Client: The target is a SigE family RNA polymerase sigma factor from Kribbella.

Target sequence: MSDEAEFTGFVHAYSAALLRLAYYLTADRGLAEDLLQVTLTKTFLAWHRIVDRDAVHAYARRTMVRTATAWWRRKSWHGEQVRDVVPDSATADRFGEIDERTRVLAAVRGLPARQRAVVALRFLEDYSEAETARLLGCSPGTVKSHSARALKHLRRTLTEPVPMLDLVEEER

Starting minibinder: MIERMTKEEFEKEVEKLTPKQKKKLYKTGDFMGRLFKKLAEELKEKGRPFSVGEVNYLLFLNVVLEVLKNA

Consultant: All structures and binding effects here are predictions from computer-modelled interfaces, not measurements.

Client: Could you say whether Val55Ser, Phe60Asp and Asn62Gln together are favourable for binding?

Consultant: No, they are predicted to be strongly unfavourable. All sit in the binder's third helix, where Phe60 rests on target Thr41, Val55 grazes target Gln37 and Asn62 has no consistent partner. The variant has no reliably modelled binding position. Putting a charge in place of a packed ring is a plausible cause, though untested alone.

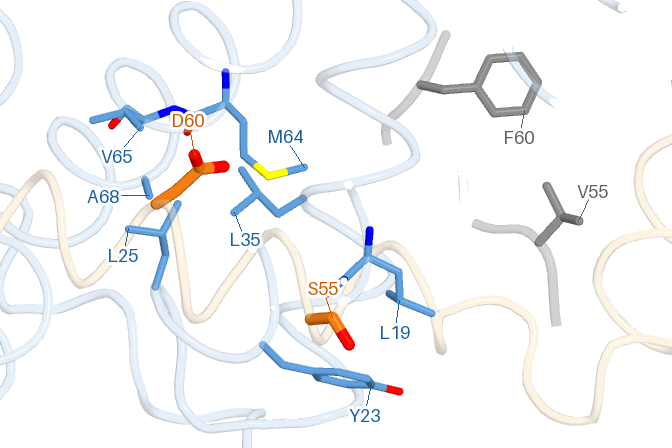
Phe60Asp and Val55Ser overlaid on the earlier pose near target Leu19, Tyr23 and Met64, with old side chains gray, new ones orange and target residues blue. Only one of the repeated predictions is pictured each time, with dashes for its possible hydrogen bonds; the text counts only contacts that most of the models share.

Client: Do Leu39Lys and Ser51Lys improve binding, or are they a liability?

Consultant: They are a predicted liability. In the binder's second helix, Leu39 lies against target Val11 and Ser15; lysine exchanges that packing for a hydrogen bond to Ser15. In the binder's loop, Lys51 keeps the backbone hydrogen bond to target Glu33 but loses serine's side-chain bond. Either loss could matter.

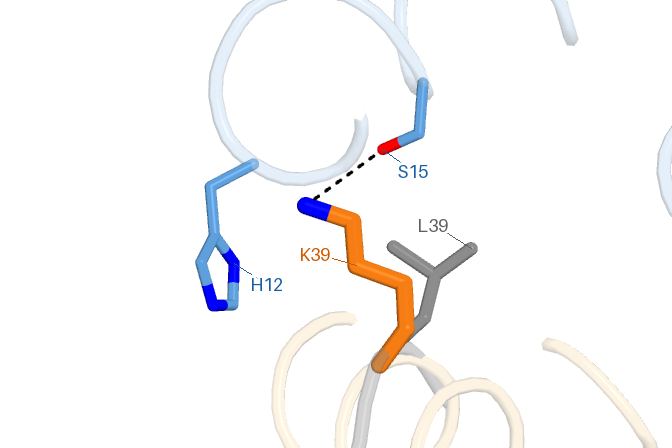
Leu39Lys beside target His12 and Ser15, with the old binder overlaid on the new pose.

Client: Should Ile2Thr with Phe31Trp be avoided?

Consultant: Yes, predicted binding drops sharply. Near the binder's N-terminus, Thr2 gives up isoleucine's contact with target Trp71. In the second helix, Trp31 still meets target Glu4, Phe7 and Phe44, and adds a hydrogen bond to Glu4. However, binder Thr28 loses target Phe44 and binder Met32 loses target Leu40, so the larger ring may disturb its neighbours.

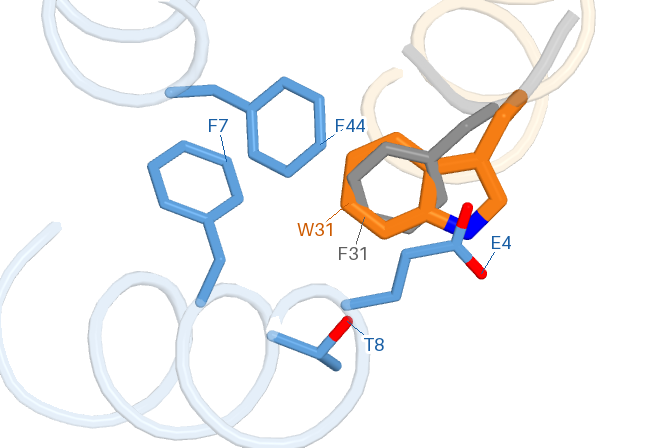
Phe31Trp among target Glu4, Phe7, Thr8 and Phe44.

Client: Glu42Leu with Asn56Tyr: keep or toss, binding-wise?

Consultant: Toss; modelled binding worsens. Binder Glu42 only brushes target His12, and leucine finds no lasting partner. In the third helix, Tyr56 turns light contact with target Asp34 and Gln37 into packing, plus a hydrogen bond to Asp34. Meanwhile, binder Pro49 loses its backbone bond to target Arg29, which may offset those gains.

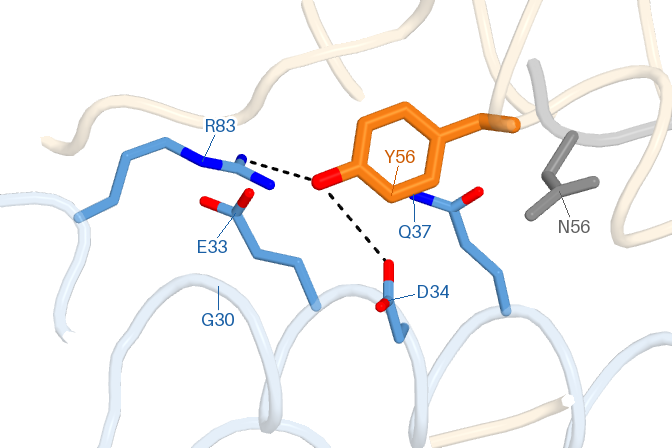
Asn56Tyr near target Glu33, Asp34 and Gln37.

Client: Is Phe31Pro with Leu39Ala a favourable combination?

Consultant: No, it is computed to be very unfavourable, and the binder cannot be placed with confidence. Both changes strip packing from the second helix: Phe31 against target Glu4, Phe7 and Phe44, and Leu39 against target Val11 and Ser15. Proline also lacks the backbone hydrogen that a helix needs, so it may distort this one.

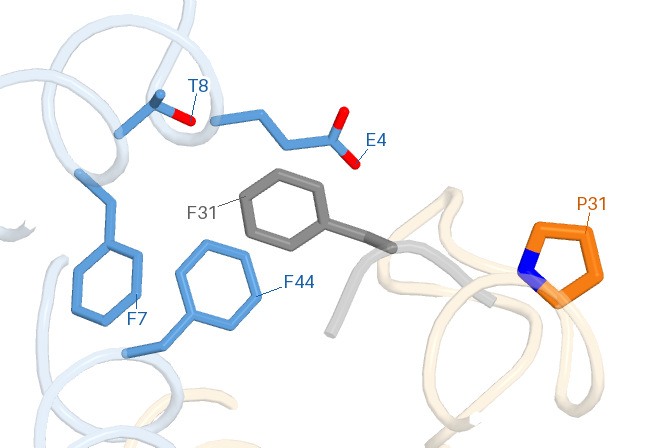
Phe31Pro overlaid on the earlier pose beside target Glu4, Phe7 and Phe44.

Client: Do Ile2Met and Arg48Ile help binding, or hinder it?

Consultant: They improve predicted binding, and this becomes the working design. Binder Met2 lies against target Trp71, as isoleucine does, and its flexibility may suit that ring. In the loop, Arg48 has no regular partner, whereas Ile48 lightly meets target Ala16, Leu19 and Arg94. A nonpolar side chain plausibly fits there, even though binder Pro49 loses its backbone bond to target Arg29. Neither change can be credited alone.

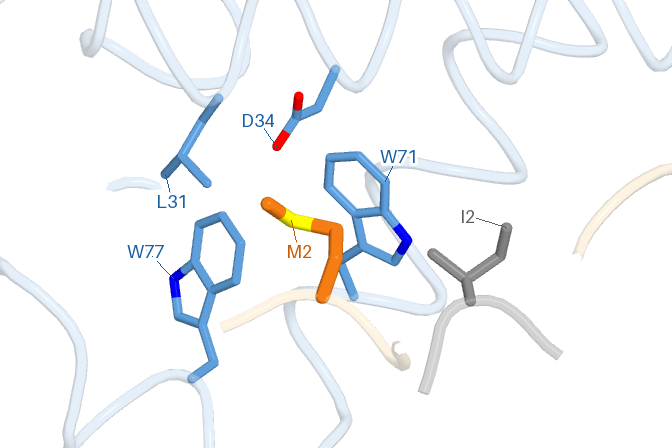
Ile2Met near target Leu31, Trp71 and Trp77, with the old binder overlaid on the new pose.

Client: Should I avoid Phe36Trp with Asn56His?

Consultant: Yes, binding is expected to drop. Phe36, in the binder's second helix, covers target Gln37 and Leu40. Tryptophan leaves Leu40 for target Glu33 and Leu36, while binder Phe50 loses target Leu36 and Gln37, suggesting that the rings compete for space. Binder His56 replaces packing on target Gln37 with a backbone hydrogen bond.

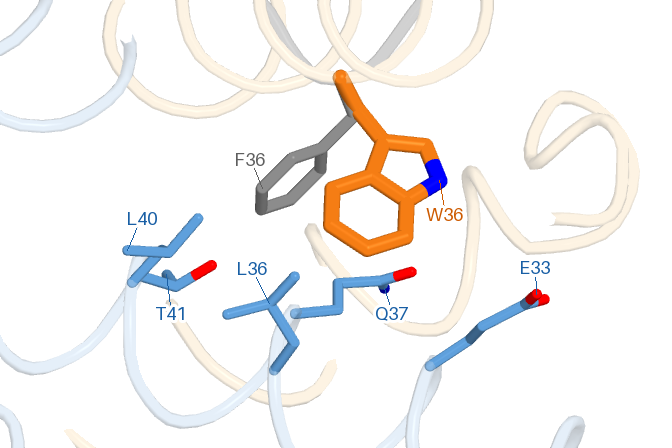
Phe36Trp among target Glu33, Leu36, Gln37 and Leu40.

Client: Keep or toss Glu3Lys with Asn56Ser?

Consultant: Either; predicted binding is about the same, so the working design stays. Binder Glu3 only skims target Arg74, leaving little for lysine to lose. Binder Ser56 trades packing on target Gln37 for a hydrogen bond to target Asp34, apparently an even exchange.

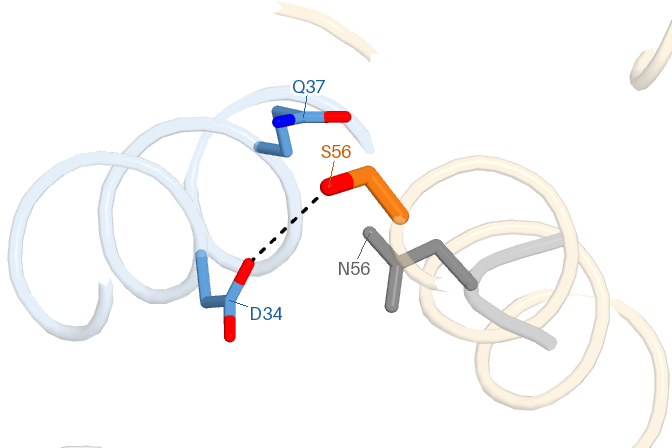
Asn56Ser beside target Asp34 and Gln37.

Client: Could you say whether Met2Ile with Phe36Asn is favourable?

Consultant: No, the prediction is unfavourable. Binder Ile2 still sits against target Trp71. Binder Asn36 keeps target Gln37 but no longer reaches target Leu40, and a small amide is a poor match for leucine. That is a likely cost, although undoing Met2 may contribute.

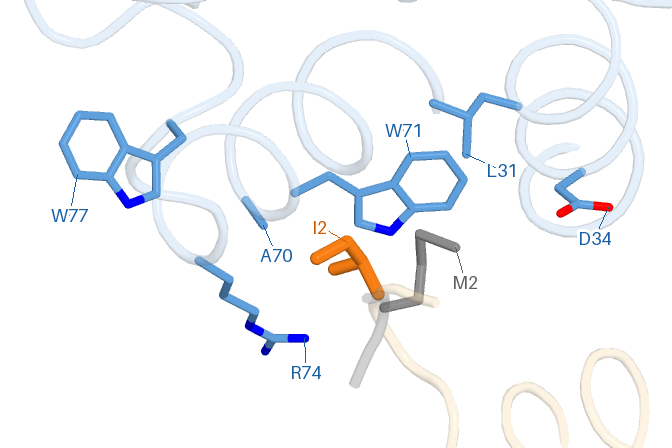
Met2Ile near target Leu31, Trp71 and Trp77.

Client: Are Glu42Gln, Phe50Val and Asn56Val an improvement or a liability?

Consultant: A large liability, as modelled. In the working design, the loop's Phe50 spans target Leu19, Glu33, Leu36 and Gln37; valine reaches only Glu33. Binder Val56 loosens contact with target Gln37, and binder Pro49 leaves target Arg29. Binder Gln42 preserves glutamate's hydrogen bond to target His12, so I suspect mainly the missing ring.

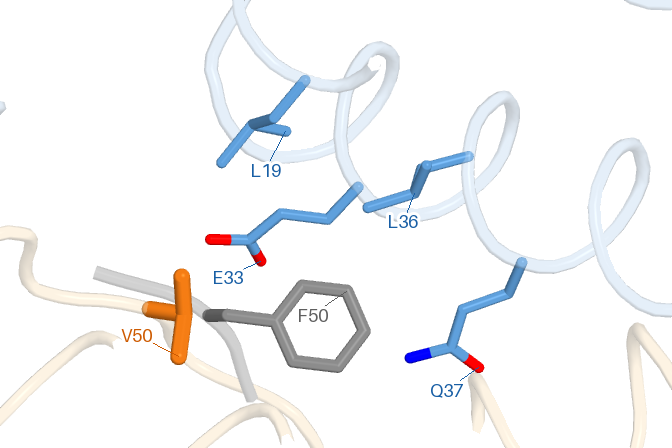
Phe50Val among target Leu19, Glu33, Leu36 and Gln37.

Client: Should Glu42Met, Pro49Thr and Ser51Met be avoided as a set?

Consultant: Yes, computed binding falls. Binder Met42 touches target His12 without the hydrogen bond. Thr49 exchanges proline's packing on target Arg29 and Arg94 for a hydrogen bond to target Asp93, and may leave the binder's loop less rigid. Binder Met51 retains the backbone bond to target Glu33 and adds packing there, apparently too little to compensate.

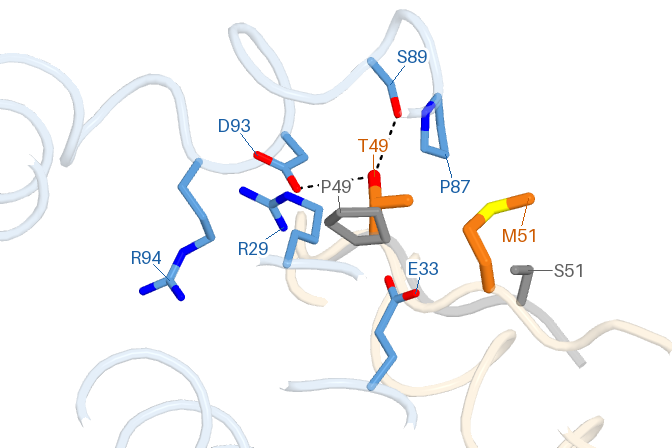
Pro49Thr and Ser51Met near target Arg29, Glu33, Asp93 and Arg94.

Client: Phe36His with Leu39Phe: keep or toss?

Consultant: Toss; predicted binding weakens. Binder Phe39 keeps target Val11 and Ser15 and extends to target Leu36. But binder His36 holds neither of phenylalanine's partners, target Gln37 and Leu40, and binder Phe50 also loses Gln37. A smaller, more polar ring seems unable to fill phenylalanine's role.

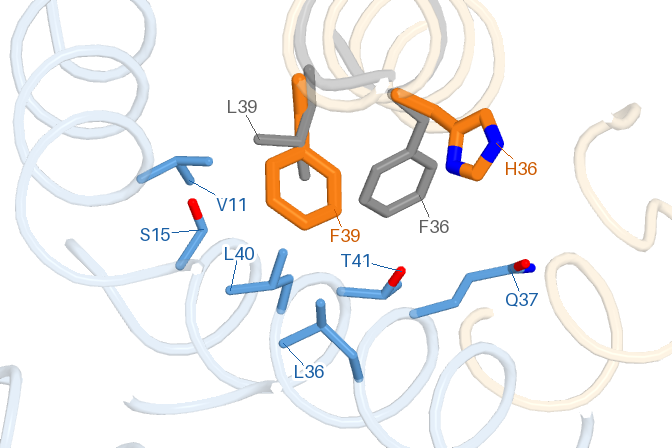
Leu39Phe and Phe36His near target Val11, Ser15, Gln37 and Leu40.

Client: Would Glu3Lys with Gly47Ile be favourable?

Consultant: No, it is predicted to be much worse. Binder Lys3 again has no stable partner. Position 47, in the loop, goes from grazing target Arg94 to grazing target Arg20 and Arg101. Binder Ile48 gains target Tyr23, but binder Leu35 loses target Thr8 and binder Phe50 loses target Gln37. Since Lys3 is tolerated alongside Ser56, Ile47 is the likelier cause; the loop may need backbone angles that glycine adopts easily.

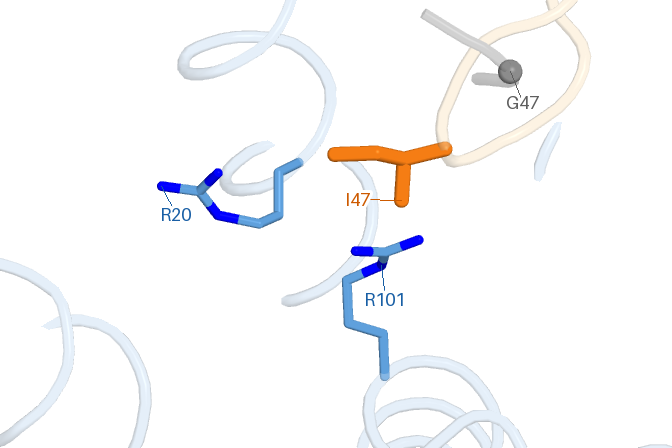
Gly47Ile near target Arg20 and Arg101, with the old binder overlaid on the new pose.

Client: Do Phe31Tyr, Glu42Ile and Ser51Val improve binding, or are they a liability?

Consultant: The prediction makes them a liability. Binder Tyr31 keeps its packing and adds hydrogen bonds to target Thr8 and the backbone of target Glu4. Binder Val51 retains the backbone bond to target Glu33, but binder Ile42 cannot hydrogen-bond to target His12. Binder Met32 also loses target Phe7, and binder Leu39 loses target Ser15. With gains and losses mixed, the contacts give no clear explanation.

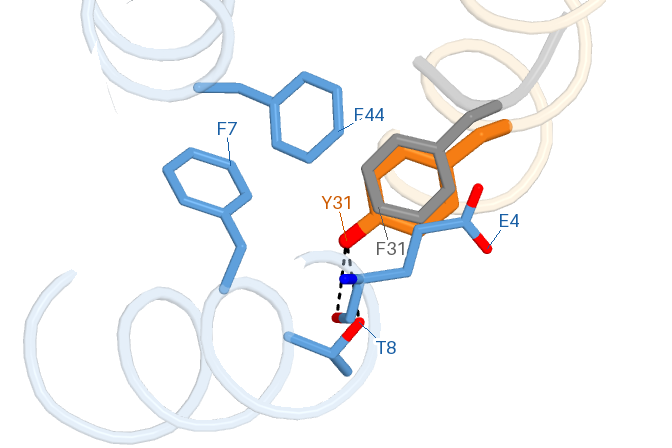
Phe31Tyr among target Glu4, Phe7, Thr8 and Phe44.

Client: Should Leu39Asn, Leu43Gly and Val52Ala together be avoided?

Consultant: Not necessarily; they are neutral in the prediction, and the working design stays. Binder Asn39 still meets target Val11 and hydrogen-bonds to target Ser15. Gly43 gives up leucine's contact with target Ala16, while Ala52, like valine, touches the target only lightly. The binder shifts, losing its hydrogen bond to target His12 but gaining a salt bridge from its Glu3 to target Lys42. These exchanges may cancel.

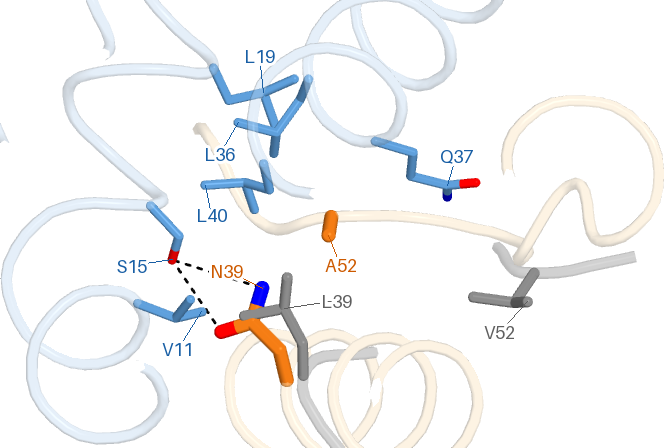
Leu39Asn and Val52Ala near target Val11, Ser15, Leu19 and Leu36.

Client: Keep or toss Met2Ile, Thr28Ile and Ile48Arg?

Consultant: Toss; modelled binding worsens greatly. Binder Ile2 only brushes target Val38 and Trp71, Arg48 loses the light contacts with target Leu19 and Arg94, and Pro49 leaves target Arg29. In the second helix, Ile28 keeps target Phe44 and adds target Leu45. Undoing the earlier beneficial pair probably hurts, but Ile28 may share the responsibility.

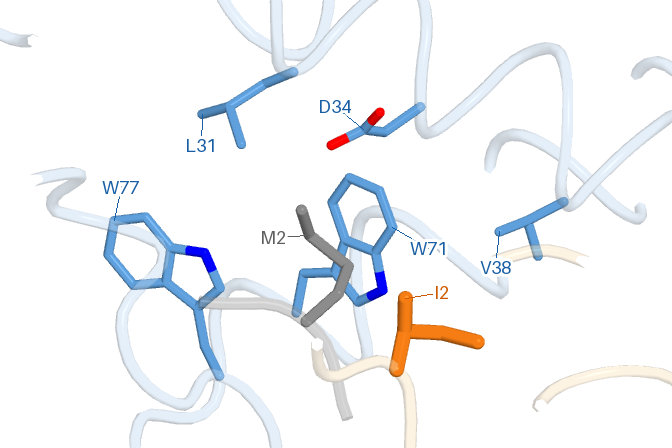
Met2Ile near target Val38, Trp71 and Trp77.

Client: Could you say whether Met1Gly, Met32Leu and Val67His are favourable?

Consultant: Yes, they are predicted to be favourable, and all join the working design. Binder position 1 touches the target only lightly either way. Leu32 keeps target Thr41 and Phe44 but loses methionine's reach to target Phe7 and Leu40. In the third helix, His67 rests on target Leu45 as valine does. Binder Asn56 gains a hydrogen bond to target Asp34, which may help, but the contacts do not reveal which change is responsible.

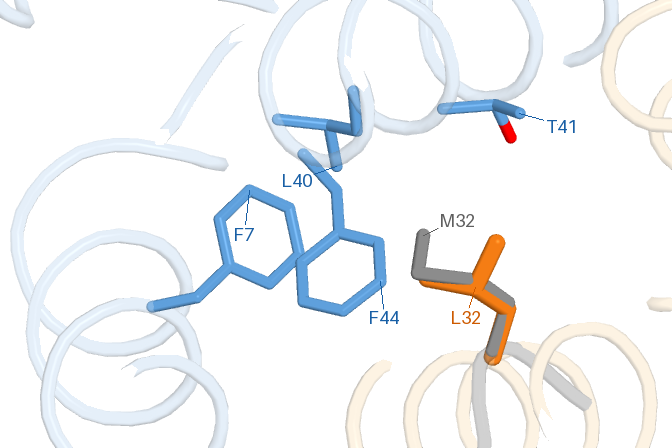
Met32Leu among target Phe7, Leu40, Thr41 and Phe44.

Client: Which design is best overall?

Consultant: That one, carrying Met1Gly, Ile2Met, Met32Leu, Arg48Ile and Val67His. Its interface is confidently modelled, and its predicted binding is far better than the starting design's.

Final sequence: GMERMTKEEFEKEVEKLTPKQKKKLYKTGDFLGRLFKKLAEELKEKGIPFSVGEVNYLLFLNVVLEHLKNA

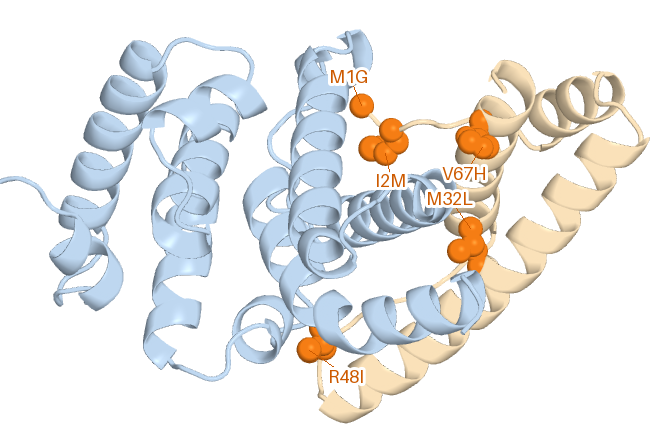
The final complex, with the target pale blue, the binder pale orange and side chains that differ from the start as orange spheres.

Client: What does this target want from a binder?

Consultant: The predictions favour a largely nonpolar second helix: binder Phe31 on target Phe7 and Phe44, Leu32 on target Thr41 and Phe44, Leu35 and Leu39 around target Val11, and Phe36 on target Gln37 and Leu40. In the loop, they favour flexible Gly47, nonpolar Ile48 against target Arg94 and Phe95, rigid Pro49, and the broad ring of Phe50 over target Leu19 and Leu36. The binder's Leu59, Phe60, Val63 and His67 cover target Val38, Thr41 and Leu45, while its Met2 meets target Trp71.

Polar contacts complete the modelled interface: binder Glu3 with target Lys42, Glu42 with target His12, Ser51 with target Glu33, and Asn56 with target Asp34. Serine also appears acceptable at binder position 56, as does asparagine at 39 in a shifted pose.

The predictions argue against replacing the binder's phenylalanines, whether with charged, smaller or bulkier residues, and against proline in the second helix or bulk at position 47. Because the changes come in groups, these assignments remain inferences. Added hydrogen bonds repeatedly accompany weaker predicted binding when existing packing is lost, so the predictions favour preserving that packing first.